# Tuning a nanobody against a Paracoccus head-tail adaptor

The target is a head-tail adaptor protein from Paracoccus, possibly just one domain of it.

Target sequence: MSEDHLRSGRRRDTVVFQSPVESRDRDGKLVQGWEDQFTVSAHVKPLRGSEAVMQARVSARAPAILSVRLSAQTLRIMADWRAVVEGRIFDLKELPRRTNRPRFLEMLVEAGG

The binder is a 125-residue nanobody (VHH), whose binding loops are CDR1, CDR2 and CDR3.

Starting design: QVQLVESGGGVVQTGDSLMLSCTVSGHISSIILMGWFRQTPRKQREFVAAIDRDGSITIYGNSVKGRFTVSRDNAKNMVYLRMNSLKPEDTAVYFCAVITGQGISAYDPSYYRYWGQGTQVTVSS

Here is the predicted structure of the unmutated complex.
């Protein structure tokens, strides 16, 4: 019998958190952009269920729970920020919240299509 | 419910130090983050500093980092803001506020459920 069944949720990813920023182009027009704020280790747990994928008519939607350590950096996260995991962009669907695991924050995120 | 009362404001000169206090009462066990904000008549509330429930994590706004220190005394249920090297631009009404909900973000005032009445700090040239 394999120990693989006991190790779920152990993968670690590098996550860059980005804040929205507006700038002006050469014509003085406002342009929406993103600014890197910090990079942290995180755990990305895809929300279970082909049901979520099947219900979404958009095949690219991918809800997940993103877990990070509670820190002075992660306390800066705001609702309009986003997370980038290995080039994939995740929108925050909720602010980070405390869990029963001390020193960790969780947040629902969703990748676009 | 949580009640917050700030004290310690006043008029000081550029370069002086001042300590603000926030007395916390009520359902203190529900508090997960305690913060200080400030407001001038012409601007929105600016994040100043915050401290987590355990006191192990502090965070500061860019304009005050290195000059201000947030701390707490759990036995007295108080939060302090020590302000050193004060400048005229620090003149503002200072508010103590707390987060009691599940969501947490130090910079977002909309997640702070309870607020004090504020205390005026004036720094003259």
């Amino acid at each position: 019998m394999s120990e693989d069944h006991l190790r779920s949720g152990r993968r670690r990813d590098t996550v860059v958190f980005q804040s929205p920023v507006e700038s002006r182009d050469r014509d003085g027009k406002l342009v929406q952009g993103w600014e890197d704020q910090f990079t942290v280790s995180a755990h990305v747990k895809p929300l279970r269920g082909s049901e979520a994928v099947m219900q979404a008519r958009v095949s690219a939607r991918a809800p997940a729970i993103l877990s990070v350590r509670l820190s002075a950096q992660t306390l800066r996260i705001m609702a309009d920020w986003r997370a980038v995991v290995e080039g994939r962009i995740f929108d925050l669907k909720e602010l980070p919240r405390r869990t029963n695991r001390p020193r960790f924050l969780e947040m629902l995120v969703e990748a676009g299509g | 419910q949580v009640q917050l009362v700030e004290s310690g404001g006043g008029v000081v000169q550029t370069g002086d130090s001042l300590m603000l206090s926030c007395t916390v009462s009520g359902h203190i066990s529900s508090i997960i983050l305690m913060g200080w904000f400030r407001q001038t008549p012409r601007k929105q509330r600016e994040f100043v500093a915050a401290i987590d429930r355990d006191g192990s994590i502090t965070i500061y706004g860019n304009s005050v980092k290195g000059r201000f220190t947030v701390s707490r005394d759990n036995a007295k249920n108080m939060v302090y803001l020590r302000m050193n090297s004060l400048k005229p631009e620090d003149t503002a009404v200072y508010f103590c506020a707390v987060i009691t909900g599940q969501g947490i973000s130090a910079y977002d005032p909309s997640y702070y459920r309870y607020w004090g009445q504020g205390t005026q700090v004036t720094v003259s040239s």

Residues are numbered sequentially along each chain, not by an antibody scheme. The site spans two stretches of the target, L70 to M78 and E94 to L105. It is mostly loop, with L75 and R76 in a helix and L105 in a strand.

All structures and outcomes here are computed, and none has been tested in the lab. Each trial makes one or more swaps in the binder and is compared with the baseline, the best design so far.

## The target's L70 to M78 stretch

Trial 1: What do I32→P, I57→K and Y107→M do to the starting design?

Prediction: The variant ranks far worse, and the model cannot place it reliably. In the baseline, binder I32 rests on target R98, I57 on target L70, S71 and A72, and Y107 on target R76 and M78. Proline may distort CDR1, or lysine may put a charge on a largely nonpolar patch, but this trial cannot separate the causes.

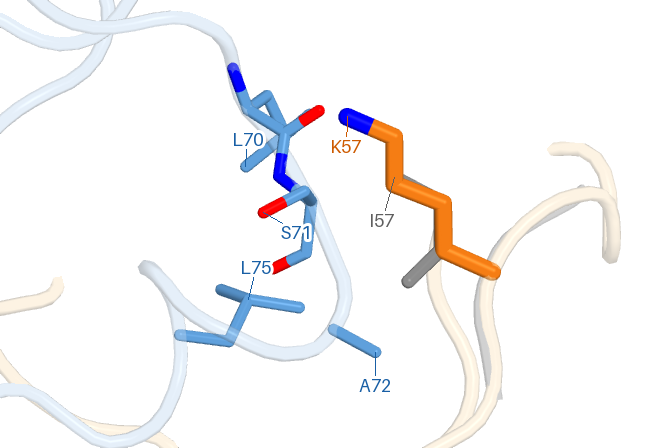
I57→K overlaid on the baseline pose near target L70, S71, A72 and L75, with the old side chain gray, the new one orange and target residues blue. Dashes in these pictures mark polar contacts in a single prediction; a bond that most other predictions lack is treated as absent in the text.

Trial 2: How about I57→L, I104→M and Y107→W?

Prediction: Computed binding hardly moves, so the baseline stays. Binder L57 holds target L70 and S71 but lets go of A72. M104 keeps the isoleucine's contact with target L75 and its backbone hydrogen bond to P96, and also reaches R98 and L105. W107 covers the same residues as the tyrosine. These swaps preserve hydrophobic character, and small gains and losses may cancel.

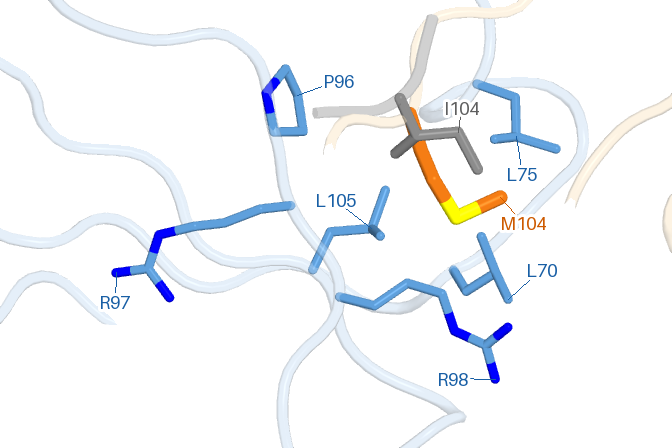
I104→M among target L75, P96, R98 and L105.

Trial 3: What happens with I57→Y and S105→N?

Prediction: The pair is far less likely to bind, by the model, which finds no dependable pose. In the baseline, binder S105 in CDR3 hydrogen-bonds to the backbone of target I77. Asparagine may be too long for that spot, or tyrosine too bulky for the place I57 fills beside target L70.

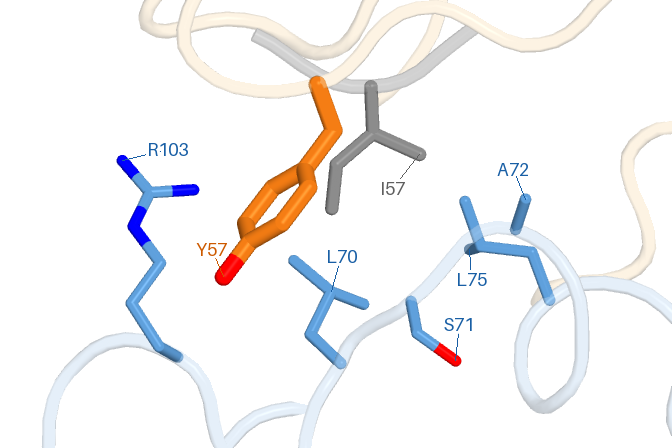
I57→Y near target L70, S71, A72 and L75.

## CDR3 beside the target's L95

Trial 4: What follows from D54→E and G103→Y?

Prediction: Computed binding goes up sharply, and both swaps enter the baseline. Binder D54 in CDR2 has no lasting contact, whereas the longer E54 forms a salt bridge with target R98. In CDR3, G103 only grazes target L95, P96 and R97, while Y103 lays its ring on L95 and R97. Binder Q102 also settles against R97. Both the charge pairing and the added packing plausibly help, though their shares are unknown.

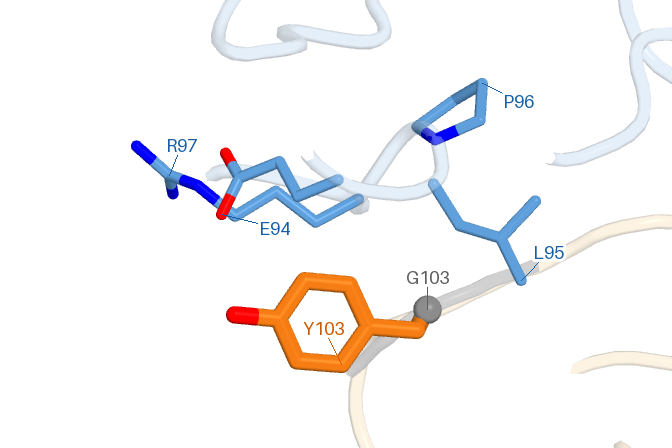
G103→Y beside target E94, L95, P96 and R97.

Trial 5: What about S105→D with Y111→T?

Prediction: This variant ranks much worse. Binder D105 still touches target L95 but loses the hydrogen bond to I77, and T111 scarcely reaches L95, where the tyrosine packed. Binder I104 slips off target L75 and L105, and A106 loses its backbone bond to L75. New contacts, from binder L33 to target L75 and S56 to target R103, do not compensate. Aspartate normally cannot donate a hydrogen bond as serine does, which may unseat the loop.

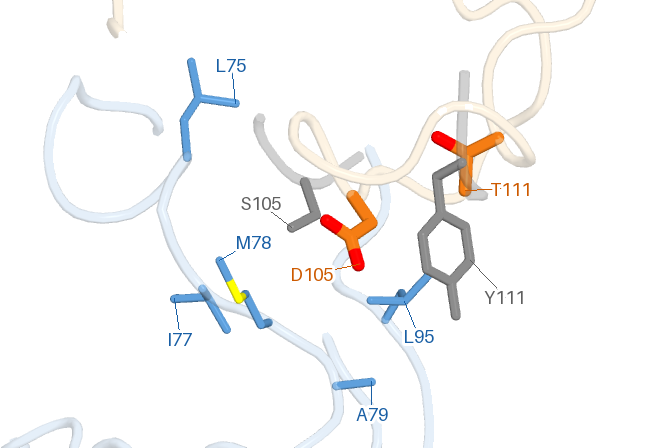
S105→D and Y111→T near target L75, I77, M78 and L95.

Trial 6: How does the baseline respond to T58→S and Y111→G?

Prediction: The ranking is about the same, and neither swap is kept. Binder position 58 only brushes target A72 with either side chain, and G111 gives up the contact with target L95. The tyrosine therefore looks dispensable, which points toward S105→D as the bigger problem in trial 5.

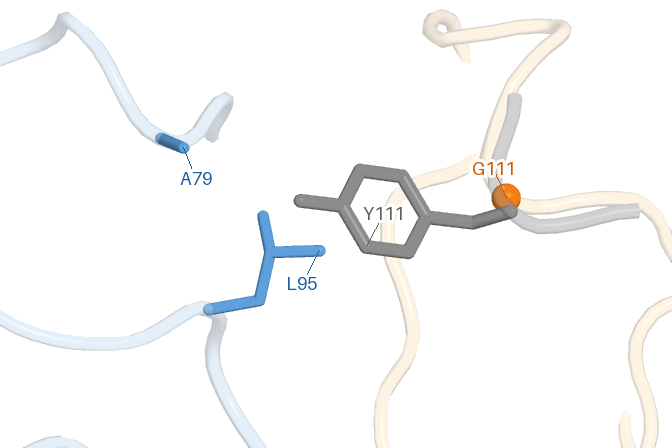
Y111→G near target A79 and L95.

## Around the target's R97, R98 and R103

Trial 7: What comes of D52→G and E54→Q?

Prediction: The swaps are predicted to diminish binding greatly, leaving no reliable pose. Binder D52 only skims target L70, but E54 has the salt bridge to R98, which neutral glutamine cannot form. Removing two acids near the target's arginines is a plausible cause, and glycine may also loosen CDR2.

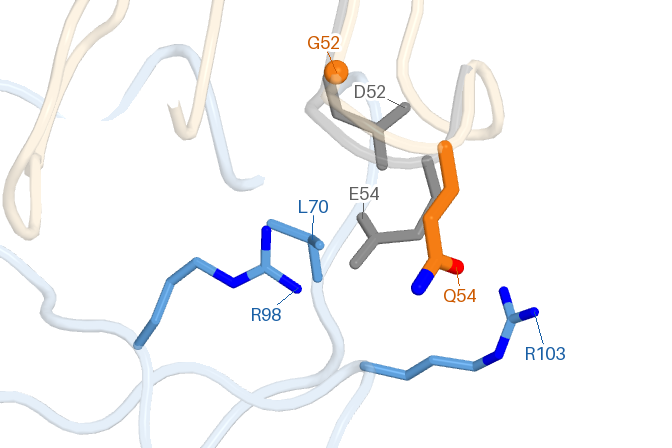
D52→G and E54→Q overlaid on the baseline pose near target L70, R98 and R103.

Trial 8: What does R53→D do alone?

Prediction: Computed binding stays roughly level, and the baseline stands. Binder R53 sits near the like charge of target R98, and D53 turns that into a salt bridge. However, binder E54 switches from R98 to target R103, and I104 loses its contact with R98. The rearrangement may offset the benefit of reversing the charge.

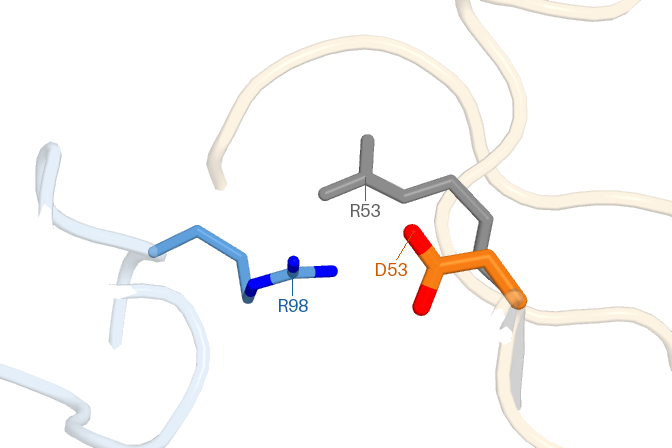
R53→D next to target R98.

Trial 9: What is the effect of T58→P?

Prediction: The design ranks far worse and has no convincing pose. The slight contact between binder T58 and target A72 does not explain this, and serine is tolerated here in trial 6. More likely, proline's rigid ring and missing backbone NH disturb the segment carrying binder I57 and I59, both of which lie against the target in the starting design.

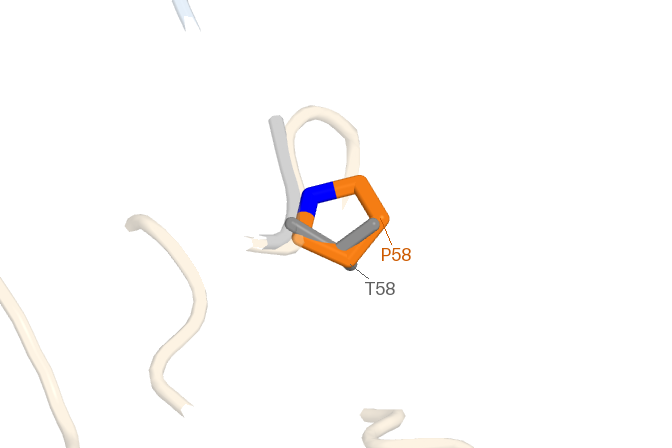
T58→P overlaid on the baseline pose, with no target residue close enough to draw.

Trial 10: How does Q102→R fare?

Prediction: Binding becomes far less likely, by the model, and the pose is uncertain. Binder Q102 leans on target R97 and makes a backbone hydrogen bond with R98. Arginine would bring a long, positive side chain right beside these positive residues, so repulsion or crowding is a reasonable inference.

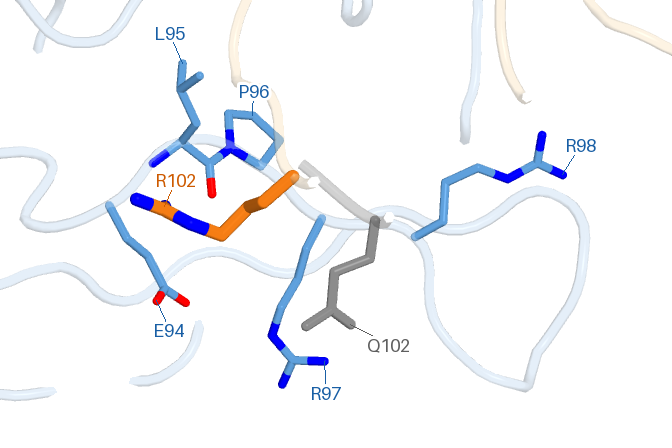
Q102→R overlaid on the baseline pose near target L95, P96, R97 and R98.

## CDR3 across the target's R76, M78 and L95

Trial 11: What do I57→L, S105→R and Y111→V do together?

Prediction: Computed binding drops steeply, with no trustworthy pose. Earlier variants tolerate leucine at binder position 57 and even glycine at 111. Suspicion thus falls on arginine at 105, far larger than the serine that fits between target I77 and L95, although the swap is not isolated.

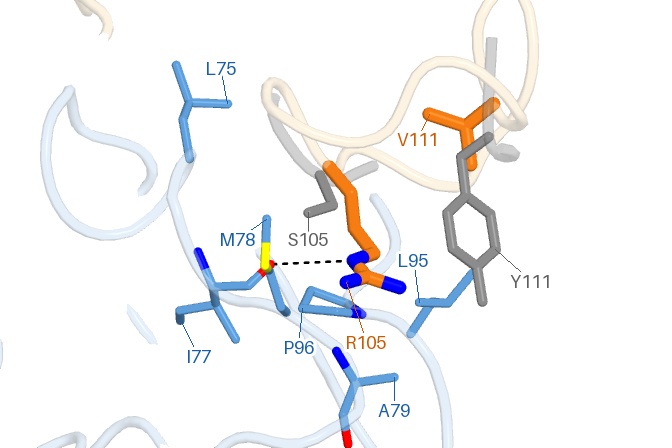
S105→R and Y111→V near target L75, I77, M78 and L95.

Trial 12: What does Y107→W do by itself?

Prediction: It ranks about level with the baseline and is not kept. Binder W107 stays on target R76 but leaves M78, while binder I59 gains contact with target A72. As in trial 2, the larger ring shows no clear advantage.

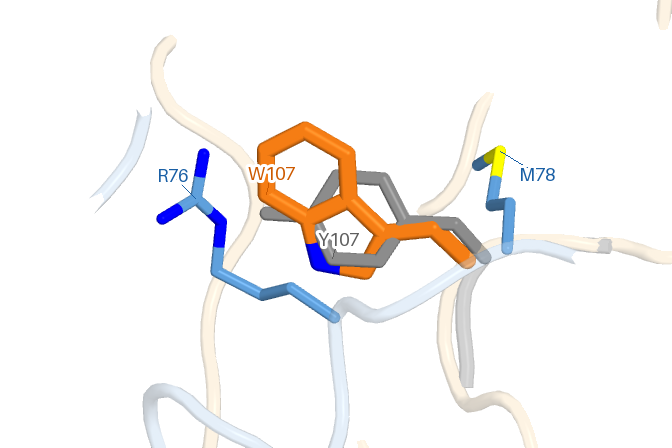
Y107→W beside target R76 and M78.

Trial 13: What happens with I32→Y, R53→D and Y107→L?

Prediction: The combination is predicted to boost binding, and all three swaps join the baseline. Binder Y32 packs on target R98 as the isoleucine did, and L107 keeps target R76 while giving up M78. D53 removes the like charge near R98, though it only grazes R98 and R103. Binder E54 moves its salt bridge from R98 to target R103, and D52 forms one there too. This acidic cluster may help, but R53→D alone changes little in trial 8, so no single swap earns the credit.

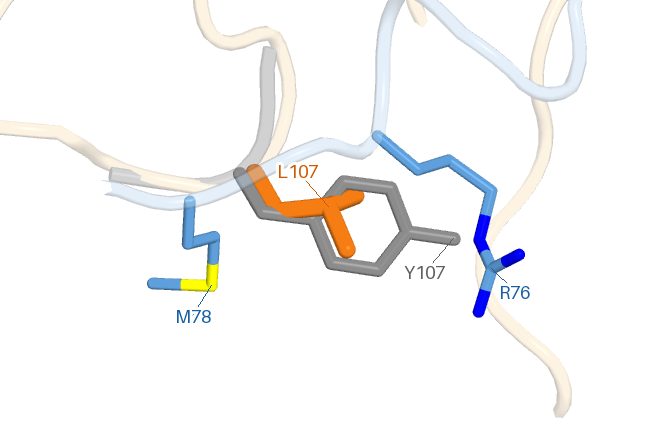
Y107→L beside target R76 and M78.

Trial 14: How about S105→H and L107→Q?

Prediction: The variant ranks much worse. Binder H105 hydrogen-bonds to the backbone of target R76 and I77, and packs on both as well as M78 and L95. Yet Q107 scarcely meets R76, binder I59 loses R76, and binder D108 loses M78. The bigger residue at 105 may win its contacts by displacing its neighbors, and polar glutamine may be a poor substitute for leucine.

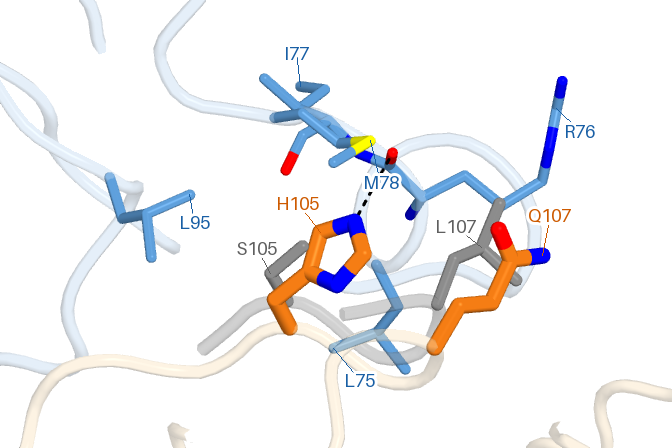
S105→H and L107→Q near target R76, I77, M78 and L95.

Trial 15: What follows from T58→L, Q102→E and S105→Y?

Prediction: Computed binding goes down a long way. Binder L58 still only brushes target A72, and E102 keeps the backbone bond to R98. Y105 spreads over target R76, I77, M78 and L95 but loses the hydrogen bond to I77. Binder I59, A106 and D108 lose packing on target R76, L75 and M78 respectively, although the backbone of binder Y60 gains a bond to R76. Crowding at 105 again seems plausible.

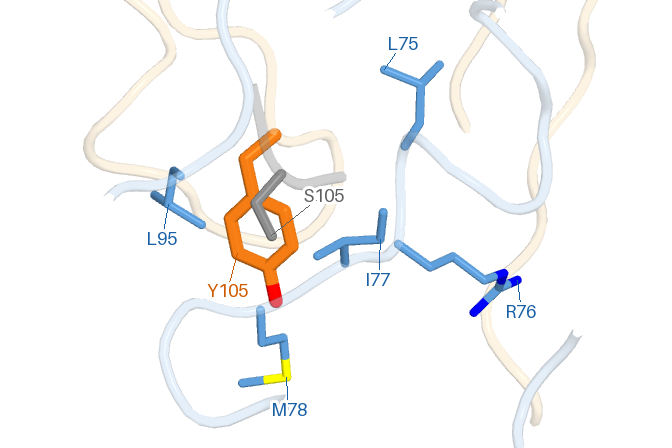
S105→Y among target L75, R76, I77, M78 and L95.

Trial 16: What is the effect of Y111→L?

Prediction: The design ranks better, and L111 enters the baseline. Both side chains pack on target L95, so the contacts do not explain the gain. Leucine may simply fit that nonpolar neighbor more neatly.

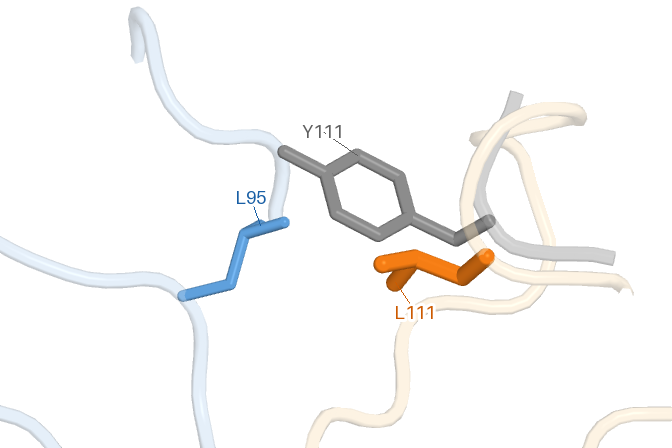
Y111→L beside target L95.

## CDR1 and its CDR2 neighbors

Trial 17: What does the reversal Y32→I do?

Prediction: Computed binding is essentially unchanged, so Y32 stays. In this baseline, binder Y32 both packs on and hydrogen-bonds to target R98, which I32 hardly reaches. Binder D53 shifts its salt bridge from target R103 to R98, perhaps making up for the loss.

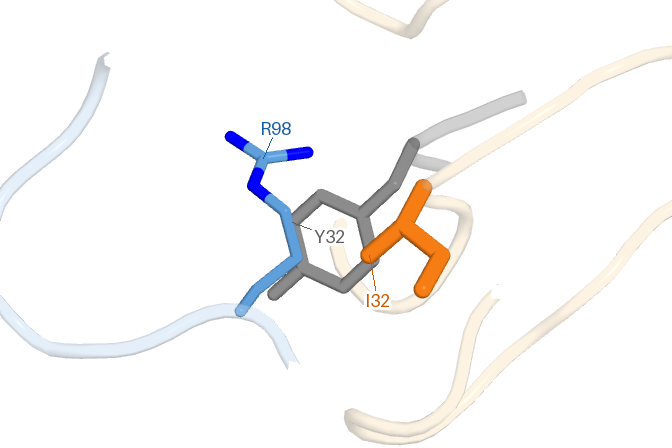
Y32→I next to target R98.

Trial 18: What comes of Y32→K, L33→V and I59→V?

Prediction: The variant is about as likely to bind, by the model, and the baseline holds. Binder K32 only grazes target R98, perhaps too lightly for its charge to matter. V33, like the leucine, just skims target L75, and V59 keeps the isoleucine's contacts with target A72, L75 and R76. Binder I57 gains contact with L75 as I104 loses it, so the nonpolar packing seems able to adjust.

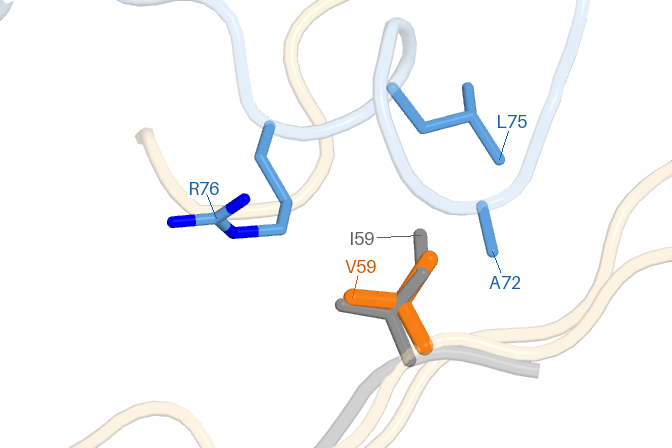
I59→V beside target A72, L75 and R76.

## What this target wants from a binder

The best design comes from trial 16 and ranks far better than the start, with a confidently predicted interface. It carries I32→Y, R53→D, D54→E, G103→Y, Y107→L and Y111→L.

Final design: QVQLVESGGGVVQTGDSLMLSCTVSGHISSIYLMGWFRQTPRKQREFVAAIDDEGSITIYGNSVKGRFTVSRDNAKNMVYLRMNSLKPEDTAVYFCAVITGQYISALDPSLYRYWGQGTQVTVSS

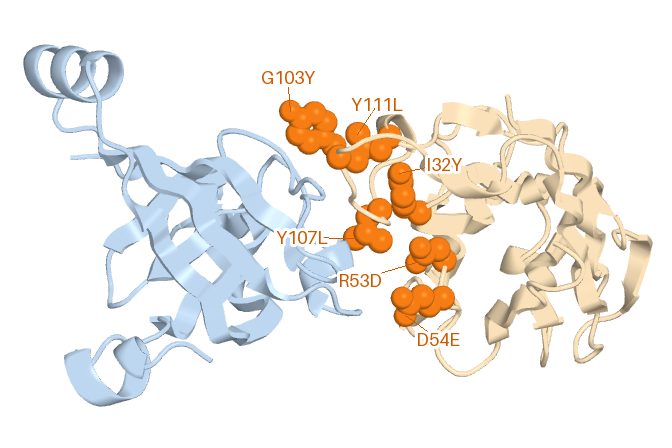
The final complex, with the target pale blue, the binder pale orange and side chains that differ from the start shown as orange spheres.

The predictions favor a CDR3 that combines backbone hydrogen bonds with close packing. Binder Q102, I104 and A106 pair with the backbone of target R98, P96 and L75, while the small S105 bonds to I77. They also favor an aromatic residue at binder position 103, lying on target E94, L95 and R97, and leucine at 111 against L95. Binder L107 and D108 cover target R76 and M78, with tyrosine and tryptophan also tolerated at 107.

In CDR2, the model favors acids at positions 52 to 54 facing the target's arginines, chiefly R103 in the final design. Aliphatic side chains at 57 and 59 suit the target's L70, A72 and L75. Position 32 in CDR1 accepts tyrosine, isoleucine or lysine.

The predictions argue against proline at binder position 58, arginine at 102, and removing the acids at 52 and 54 together. They also argue for keeping S105: every variant with a larger residue there ranks far worse, though each carries other swaps too.